Student: How does a nanobody grip a surface where acidic side chains and serines lie beside exposed hydrophobic groups? That is the problem at this site on a molybdopterin-guanine dinucleotide biosynthesis protein from Aquificota.

The target is: MPKIVGVVGYHNTGKTTLIEKLSKELSLRGYKVGYIKHDPKGHGITDKEGSDTYRLFKVLDKVALLTEGKLTLWERVEDDPLHIVERYFSDFDVVILEGWKSLKGVKKIVLGDLPIEGFHMDESTSLEEVISYVML

The starting nanobody is: QVQLQESGGGLVQPGGSLRLSCAASGSISGIRSAGWYRQAPGKQREPVAISFPRGSPQYAEPVKGRFTISRDNAQNKVYLQMNSLKPEDTAVYYCWLVDVGSTEASWGQGTQVTVSS

Here is the predicted structure of the unmutated complex.
Amino acid sequence: MPKIVGVVGYHNTGKTTLIEKLSKELSLRGYKVGYIKHDPKGHGITDKEGSDTYRLFKVLDKVALLTEGKLTLWERVEDDPLHIVERYFSDFDVVILEGWKSLKGVKKIVLGDLPIEGFHMDESTSLEEVISYVML
Amino acid sequence: QVQLQESGGGLVQPGGSLRLSCAASGSISGIRSAGWYRQAPGKQREPVAISFPRGSPQYAEPVKGRFTISRDNAQNKVYLQMNSLKPEDTAVYYCWLVDVGSTEASWGQGTQVTVSS
Repeated sequence: MPKIVGVVGYHNTGKTTLIEKLSKELSLRGYKVGYIKHDPKGHGITDKEGSDTYRLFKVLDKVALLTEGKLTLWERVEDDPLHIVERYFSDFDVVILEGWKSLKGVKKIVLGDLPIEGFHMDESTSLEEVISYVML
Repeated sequence: QVQLQESGGGLVQPGGSLRLSCAASGSISGIRSAGWYRQAPGKQREPVAISFPRGSPQYAEPVKGRFTISRDNAQNKVYLQMNSLKPEDTAVYYCWLVDVGSTEASWGQGTQVTVSS
């Protein structure tokens, strides 16, 4: 099983920017890094409305698009990121979760003043401190 | 600007103890954070312990309860007390440190720890 860390904080606290930095550095060190974003309100755009894949996903449980070496997969799943890690990321070293602030048993990097347990970082936190927290 | 030198490594029997030291010199204003990594032959360098600016230290699972990181802020030194040593603890141990006025880590050259009968 990979190491799993959540990155949490209120909107606009720099979560994705931190995840990009962390992912780049871990990858340079030779770790295989995965990423899952929580979008519980469904605000993200995952397909073009009216497209072939959009229409077929209304009647099928699994649809895929392979384009220019990129695989997009639509599947109906439960809101259970640990199961998704096991199913799709089992050969990874690290998986970073953006969100799931209430998920138990997962280390969390906390940005801003969100009042939950975890590693609370600020503007003077070094990337090495974050990496050590993740990998320990 | 900050130079780190580890010491205290060596050969020890299984079940023994060693205390590693890491001395910081140069343009250091104070220890913000510090830690230890280790690298066994043929393996990736892995973190062992970290002392954060606040809160309790954290340790890799294989060393919990056996290793203790500490620091002397007045002397700019970092320590790793290693008890109940096992052959799988054999590695080169590297200290790292972040100076209070910096966000970049400095690294030592490493010290060899060999646990063998």

Tutor: It has to cover nonpolar surface while giving buried polar groups partners to replace water. Every structure and outcome here reflects a computed view of the interface, not a laboratory measurement. Numbering is sequential along each chain, without an antibody scheme. Residues from 119 upward are the target's, and lower numbers are the binder's unless I say otherwise. Each variant is compared with the parent sequence, the best design so far.

Student: What do R32Y, F52V, T103S and A105G do?

Tutor: They bring a large predicted loss. The mutations remove R32's salt bridge to E129 and shrink the side chains resting on F119, Y133, S124 and E128. The variant has no reliable placement, so its new contacts are unknown.

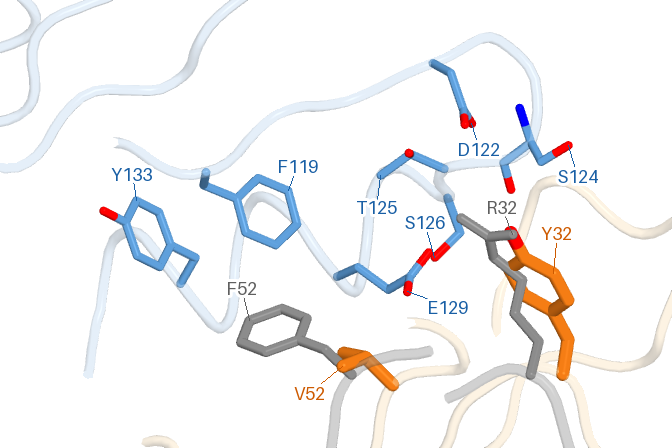
R32Y and F52V, with old side chains gray, new ones orange, and target residues including F119, S124 and E129 blue. Here and below, any dashes link polar atoms that lie close in one sampled model; the text goes by what most predictions agree on, which may be fewer bonds.

Student: And F52I with W96Y?

Tutor: That pair is expected to reduce affinity sharply. F52 lies against F119 and Y133, and W96 in CDR3 against E128 and E129. Smaller replacements may cover these surfaces poorly, but the modelled complex is too uncertain to tell.

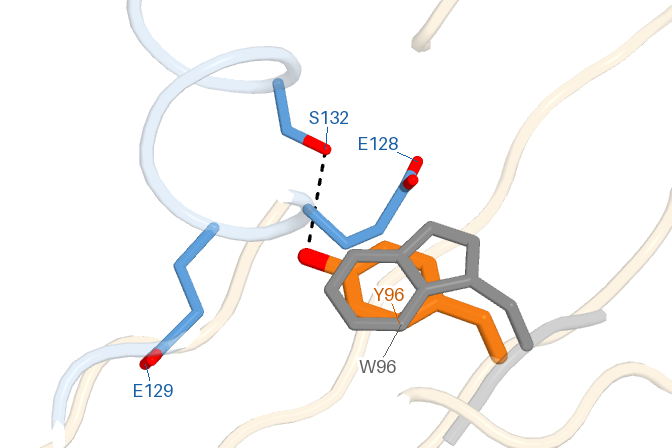
W96Y beside target E128, E129 and S132.

Student: What about I50L and V98T?

Tutor: A predicted gain, and both enter the parent sequence. L50 in CDR2 touches S132 and L136 as isoleucine does, while T98 only grazes S126, where valine packs. Elsewhere, R32 trades hydrogen bonding to S124 for a salt bridge with D122. Leucine's shape may suit the target helix better, though neither mutation is tested alone.

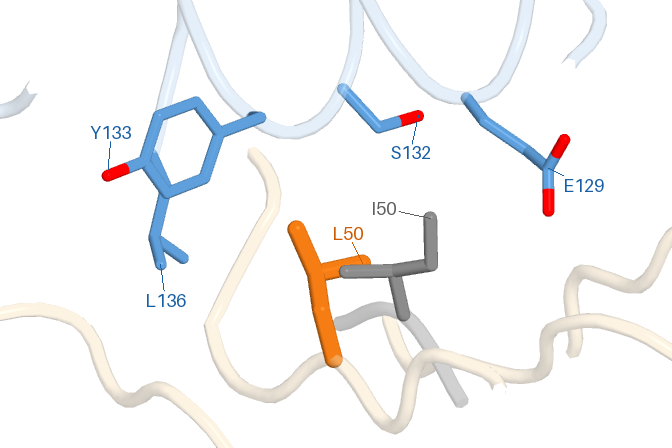
I50L beside target S132, Y133 and L136.

Student: How do F52P and P53G fare?

Tutor: They are predicted to strengthen binding, and both are kept. P52 gives up most of phenylalanine's packing, but the G53 backbone hydrogen-bonds to E129. Proline has no backbone NH to offer a carboxylate, so replacing it at 53 plausibly helps, perhaps along with a reshaped loop.

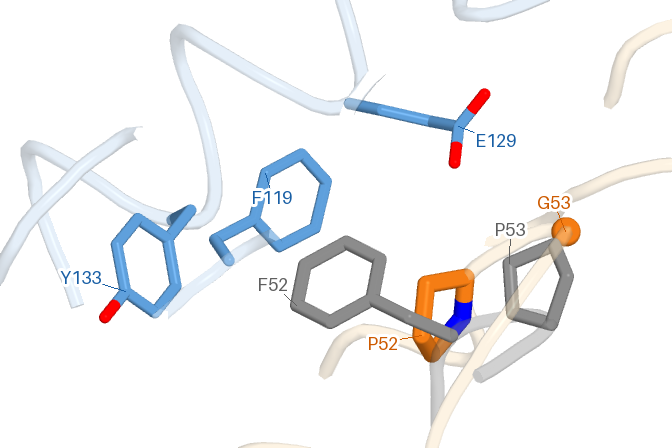
F52P and P53G near target F119, E129 and Y133.

Student: What happens with R32K, L50D, Y59L and T103N?

Tutor: Predicted binding weakens greatly, although K32 pairs with E129 and N103 bonds to the E123 backbone. D50 hydrogen-bonds to S132 but lacks leucine's packing against E129 and Y133, and G53's bond disappears. A carboxylate so near E129 may be repelled.

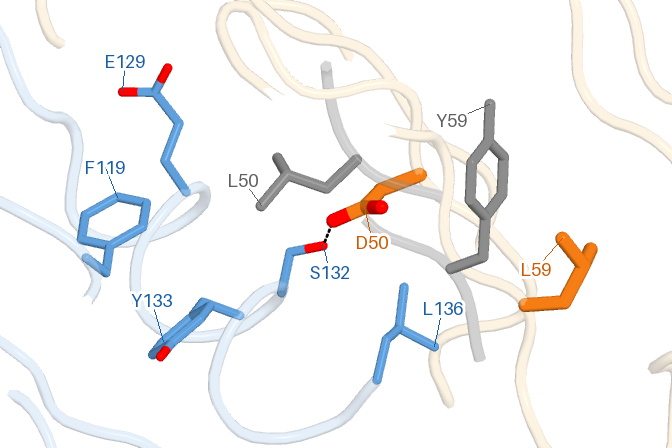
L50D and Y59L with target E129, S132 and L136.

Student: And L50N with G53K?

Tutor: A large loss is predicted. N50 retains S132 and L136 but lets go of E129 and Y133, while K53 merely brushes the target and lacks glycine's backbone bond. A nearby positive charge apparently cannot make up for that fit.

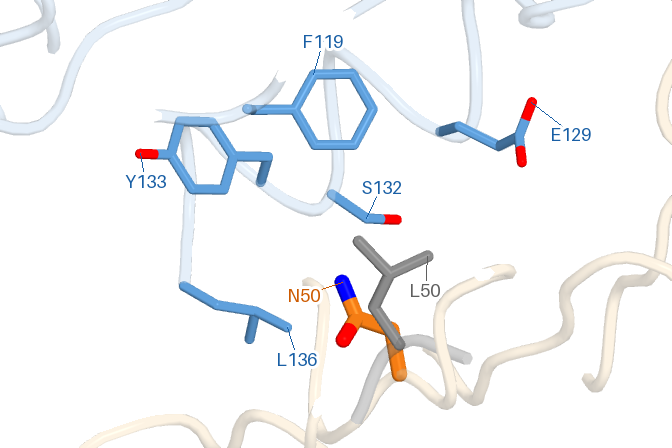
L50N among target E129, S132, Y133 and L136.

Student: What of R32F, P52V, Y59R and W96Y?

Tutor: They are expected to reduce affinity severely, and no dependable arrangement emerges. Phenylalanine cannot reproduce R32's hydrogen bonding to S124, and tyrosine offers the glutamates a smaller ring than W96 does. Either could contribute.

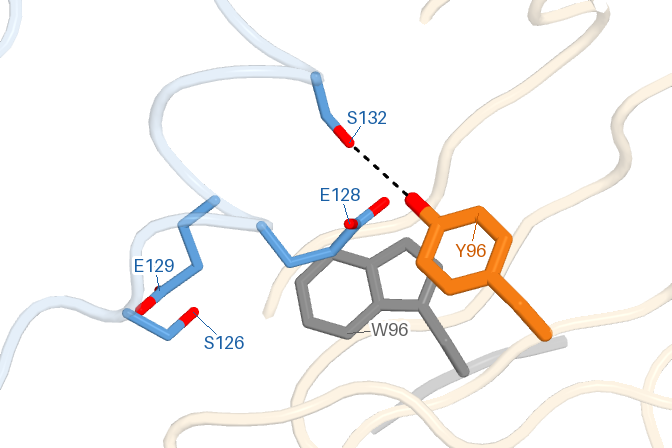
W96Y near target S126, E128 and E129.

Student: How about L50V and A105I?

Tutor: The result is a large predicted loss. I105 adds S126 to alanine's contact with E128, but the shorter V50 no longer reaches E129 or Y133. Hydrophobicity alone may be insufficient at 50, though I105 could share the blame.

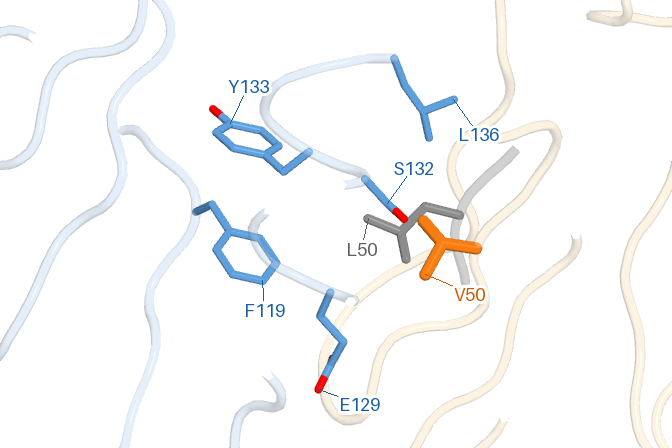
L50V with target E129, S132, Y133 and L136.

Student: What follows from G30S, Q58K, E104D and A105P?

Tutor: This set is expected to enhance affinity, and all are carried forward. S30 and D104 make no lasting target contact, while K58 and P105 preserve packing against Y133 and E128, respectively. The T103 backbone gains a hydrogen bond to S126. Proline might steady CDR3, but the contacts single out no mutation.

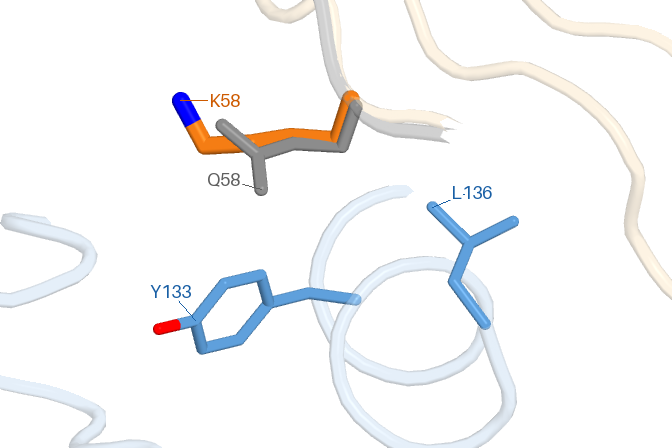
Q58K beside target Y133 and L136.

Student: And S33D, L50W, R54S and W96L?

Tutor: A steep predicted loss, with no trustworthy pose. In the parent sequence, S33 hydrogen-bonds to E129 and R54 forms a salt bridge with D122. Adding an acid and removing a base probably suits this acidic patch badly, and the size changes at 50 and 96 may compound that.

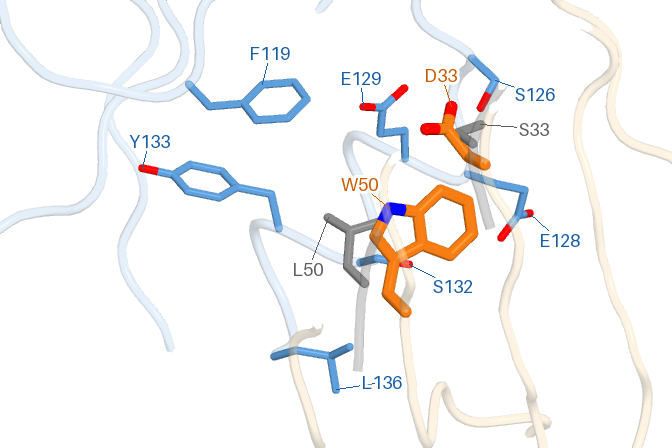
L50W and S33D near target E129, S132 and Y133.

Student: What do L50N, P52D, Y59L and W96L give?

Tutor: They are predicted to weaken binding greatly, leaving the binder's position unresolved. Polar groups replace L50 and P52, which cover Y133 and F119, and burying those groups would likely be costly. W96's broad ring goes too.

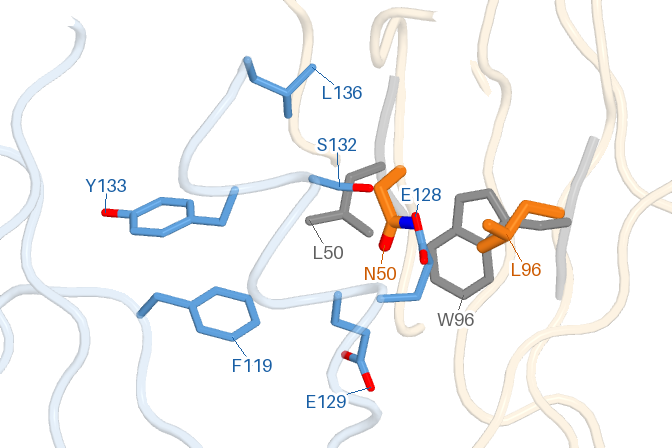
L50N and W96L, overlaid on the parent sequence's pose, near target E128, E129 and Y133.

Student: What about S33F with L50Y?

Tutor: Expected affinity falls sharply. Phenylalanine lacks the hydroxyl that S33 offers E129, and both new rings may crowd the helix. Without a settled pose, that remains an inference.

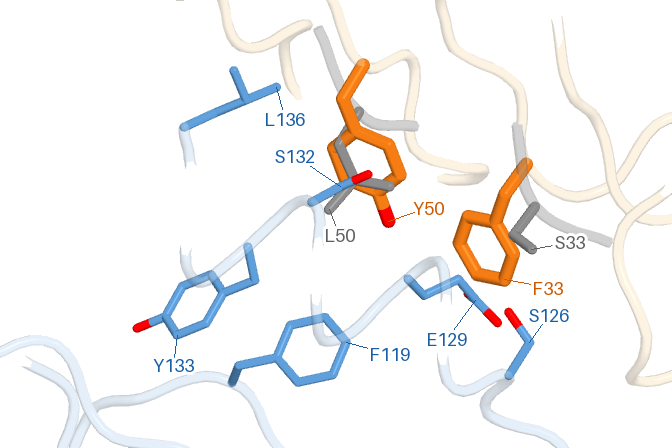
L50Y and S33F around target S126, E129 and Y133.

Student: How do R32Y, G53T, R54Y and T98I compare?

Tutor: They give a predicted loss, though not a large one. Y32 still bonds to S124, T53 keeps the backbone bond to E129, and I98 packs against S126. Y54 replaces the D122 salt bridge with a hydrogen bond and packing. The missing positive charges may matter, as may Y37's lost bond to S132.

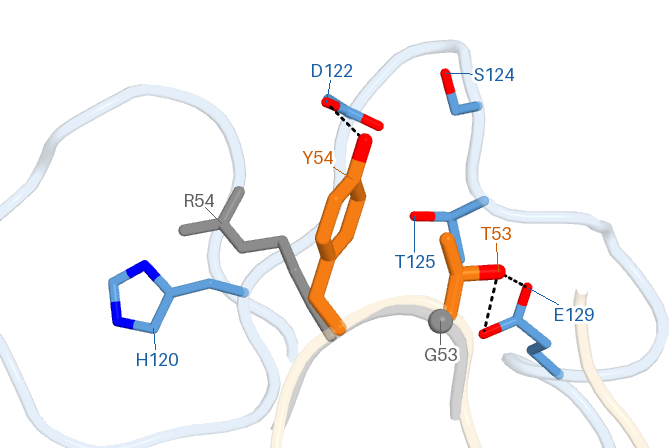
R54Y and G53T beside target D122, S124 and E129.

Student: And P52I, G53S, K58V and T98N?

Tutor: Binding is predicted to weaken substantially. I52 and V58 maintain contact with F119 and Y133, and N98 bonds to S126. However, S53 disengages from E129 and T103 loses its backbone bond to S126, suggesting that both loops sit less well.

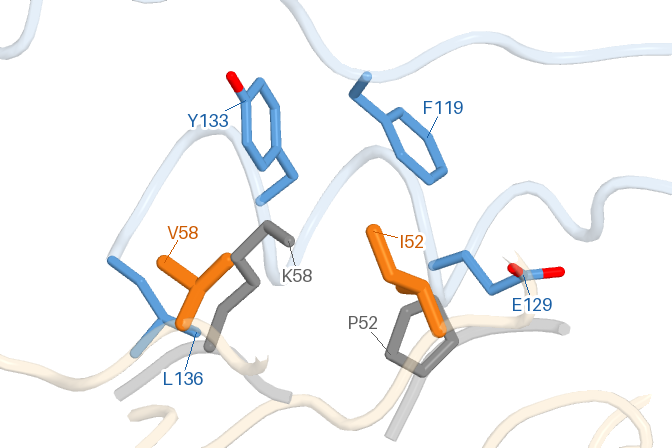
K58V and P52I with target F119, Y133 and L136.

Student: What does S33R with T103Q do?

Tutor: It produces a large predicted loss and no credible placement. Arginine complements E129 in charge, but may be too long for serine's spot. Replacing T103 could also disturb its fit against S124 and S126.

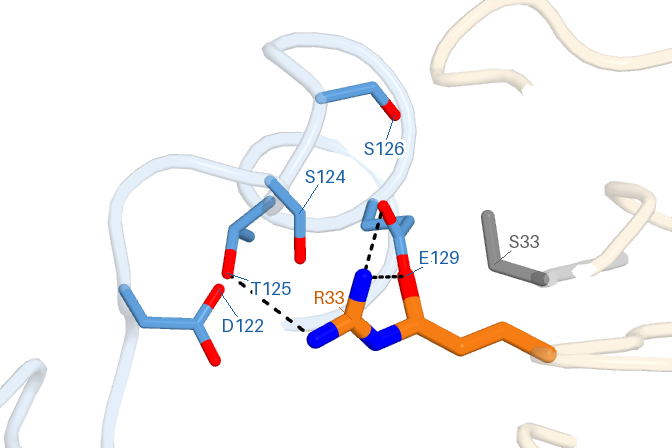
S33R near target D122, S126 and E129.

Student: How about L50I, G53P, R54V and P105A?

Tutor: These are expected to reduce affinity greatly. I50 touches S132 and L136 but misses E129 and Y133, P53 cannot donate the backbone bond, and V54 abandons D122. A105 still meets E128, so the CDR2 mutations seem the likelier cause.

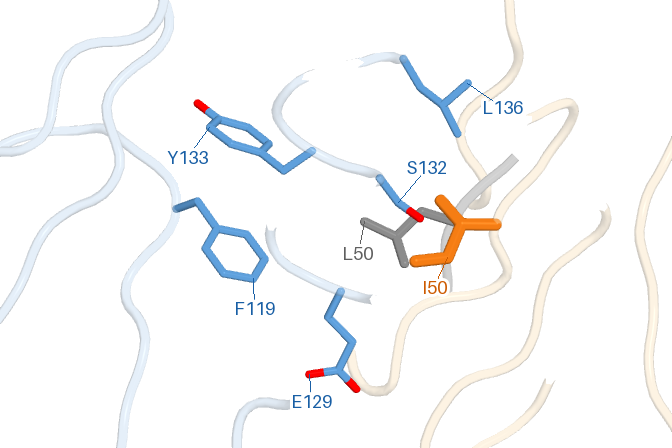
L50I among target E129, S132, Y133 and L136.

Student: And L50I, P52L, G53S and T103D?

Tutor: The predicted loss is large. The CDR2 contacts do not explain it, since I50, L52 and S53 retain their partners and add others. D103, however, loses threonine's hold on S124 and S126, perhaps because the acidic surroundings repel it.

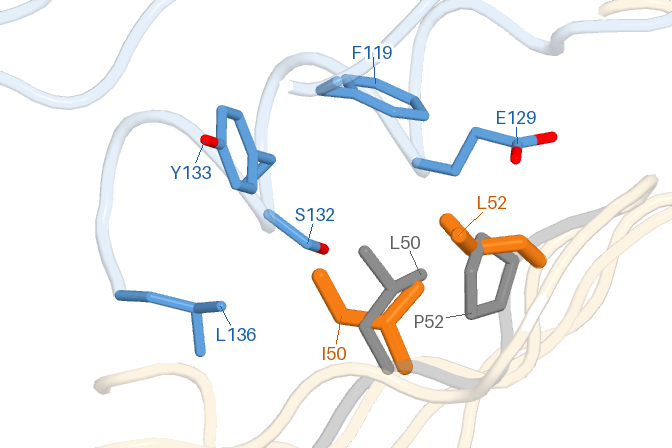
L50I and P52L beside target F119, E129 and Y133.

Student: What comes of S33Q and L50F?

Tutor: They are predicted to weaken binding severely, and the new contacts cannot be assigned. S33 and L50 both touch E129, so enlarging them together may leave too little room for it.

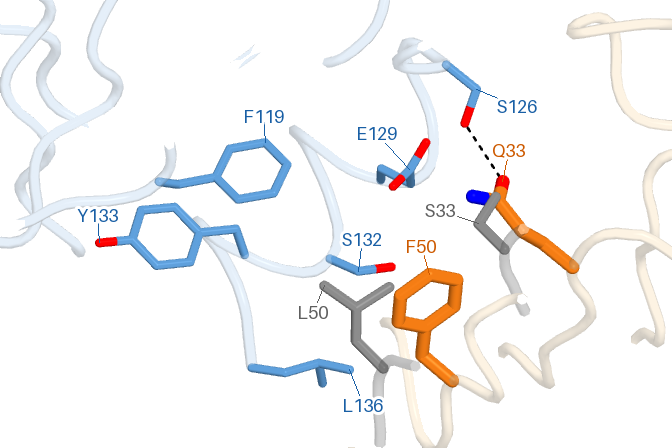
L50F and S33Q near target E129, S132 and Y133.

Student: Which design is best overall?

Tutor: The one carrying G30S, I50L, F52P, P53G, Q58K, V98T, E104D and A105P. It shows a large predicted gain over the start, with a confidently modelled interface.

Its sequence is: QVQLQESGGGLVQPGGSLRLSCAASGSISSIRSAGWYRQAPGKQREPVALSPGRGSPKYAEPVKGRFTISRDNAQNKVYLQMNSLKPEDTAVYYCWLTDVGSTDPSWGQGTQVTVSS

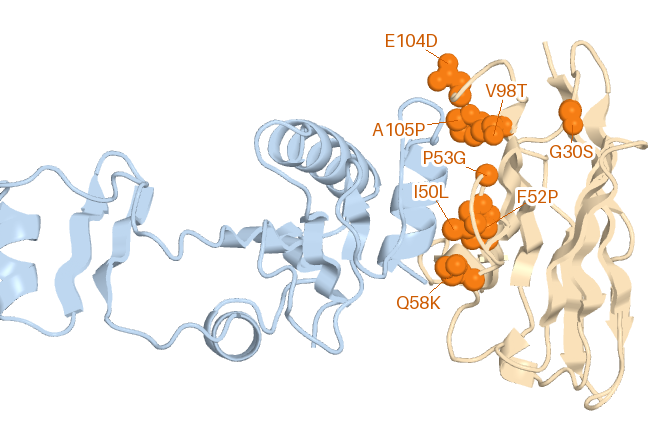
The final complex, with the target pale blue, the binder pale orange and side chains that differ from the start as orange spheres.

Student: So what does this target want from a binder?

Tutor: The predictions favor compact hydrogen-bond donors around E129, namely the S33 hydroxyl and G53 backbone, with close packing beside them. That means leucine at 50 against S132 and Y133, proline at 52 on F119, and tryptophan at 96 across E128 and E129. Along the target's loop, they favor R54 pairing with D122, and R32 and T103 hydrogen-bonding to S124 and S126. The framework contributes too: Y37 bonds to E128 and S132, P47 covers M135 and L136, and W107 joins CDR3's P105 against E128.

They disfavor variants with bulk or charge at 33, replacements for L50 or G53, smaller residues at 96, or new acids facing the acidic patch. Because the mutations always come in groups, these preferences are inferred, but they suggest that fit matters more than simply adding contacts.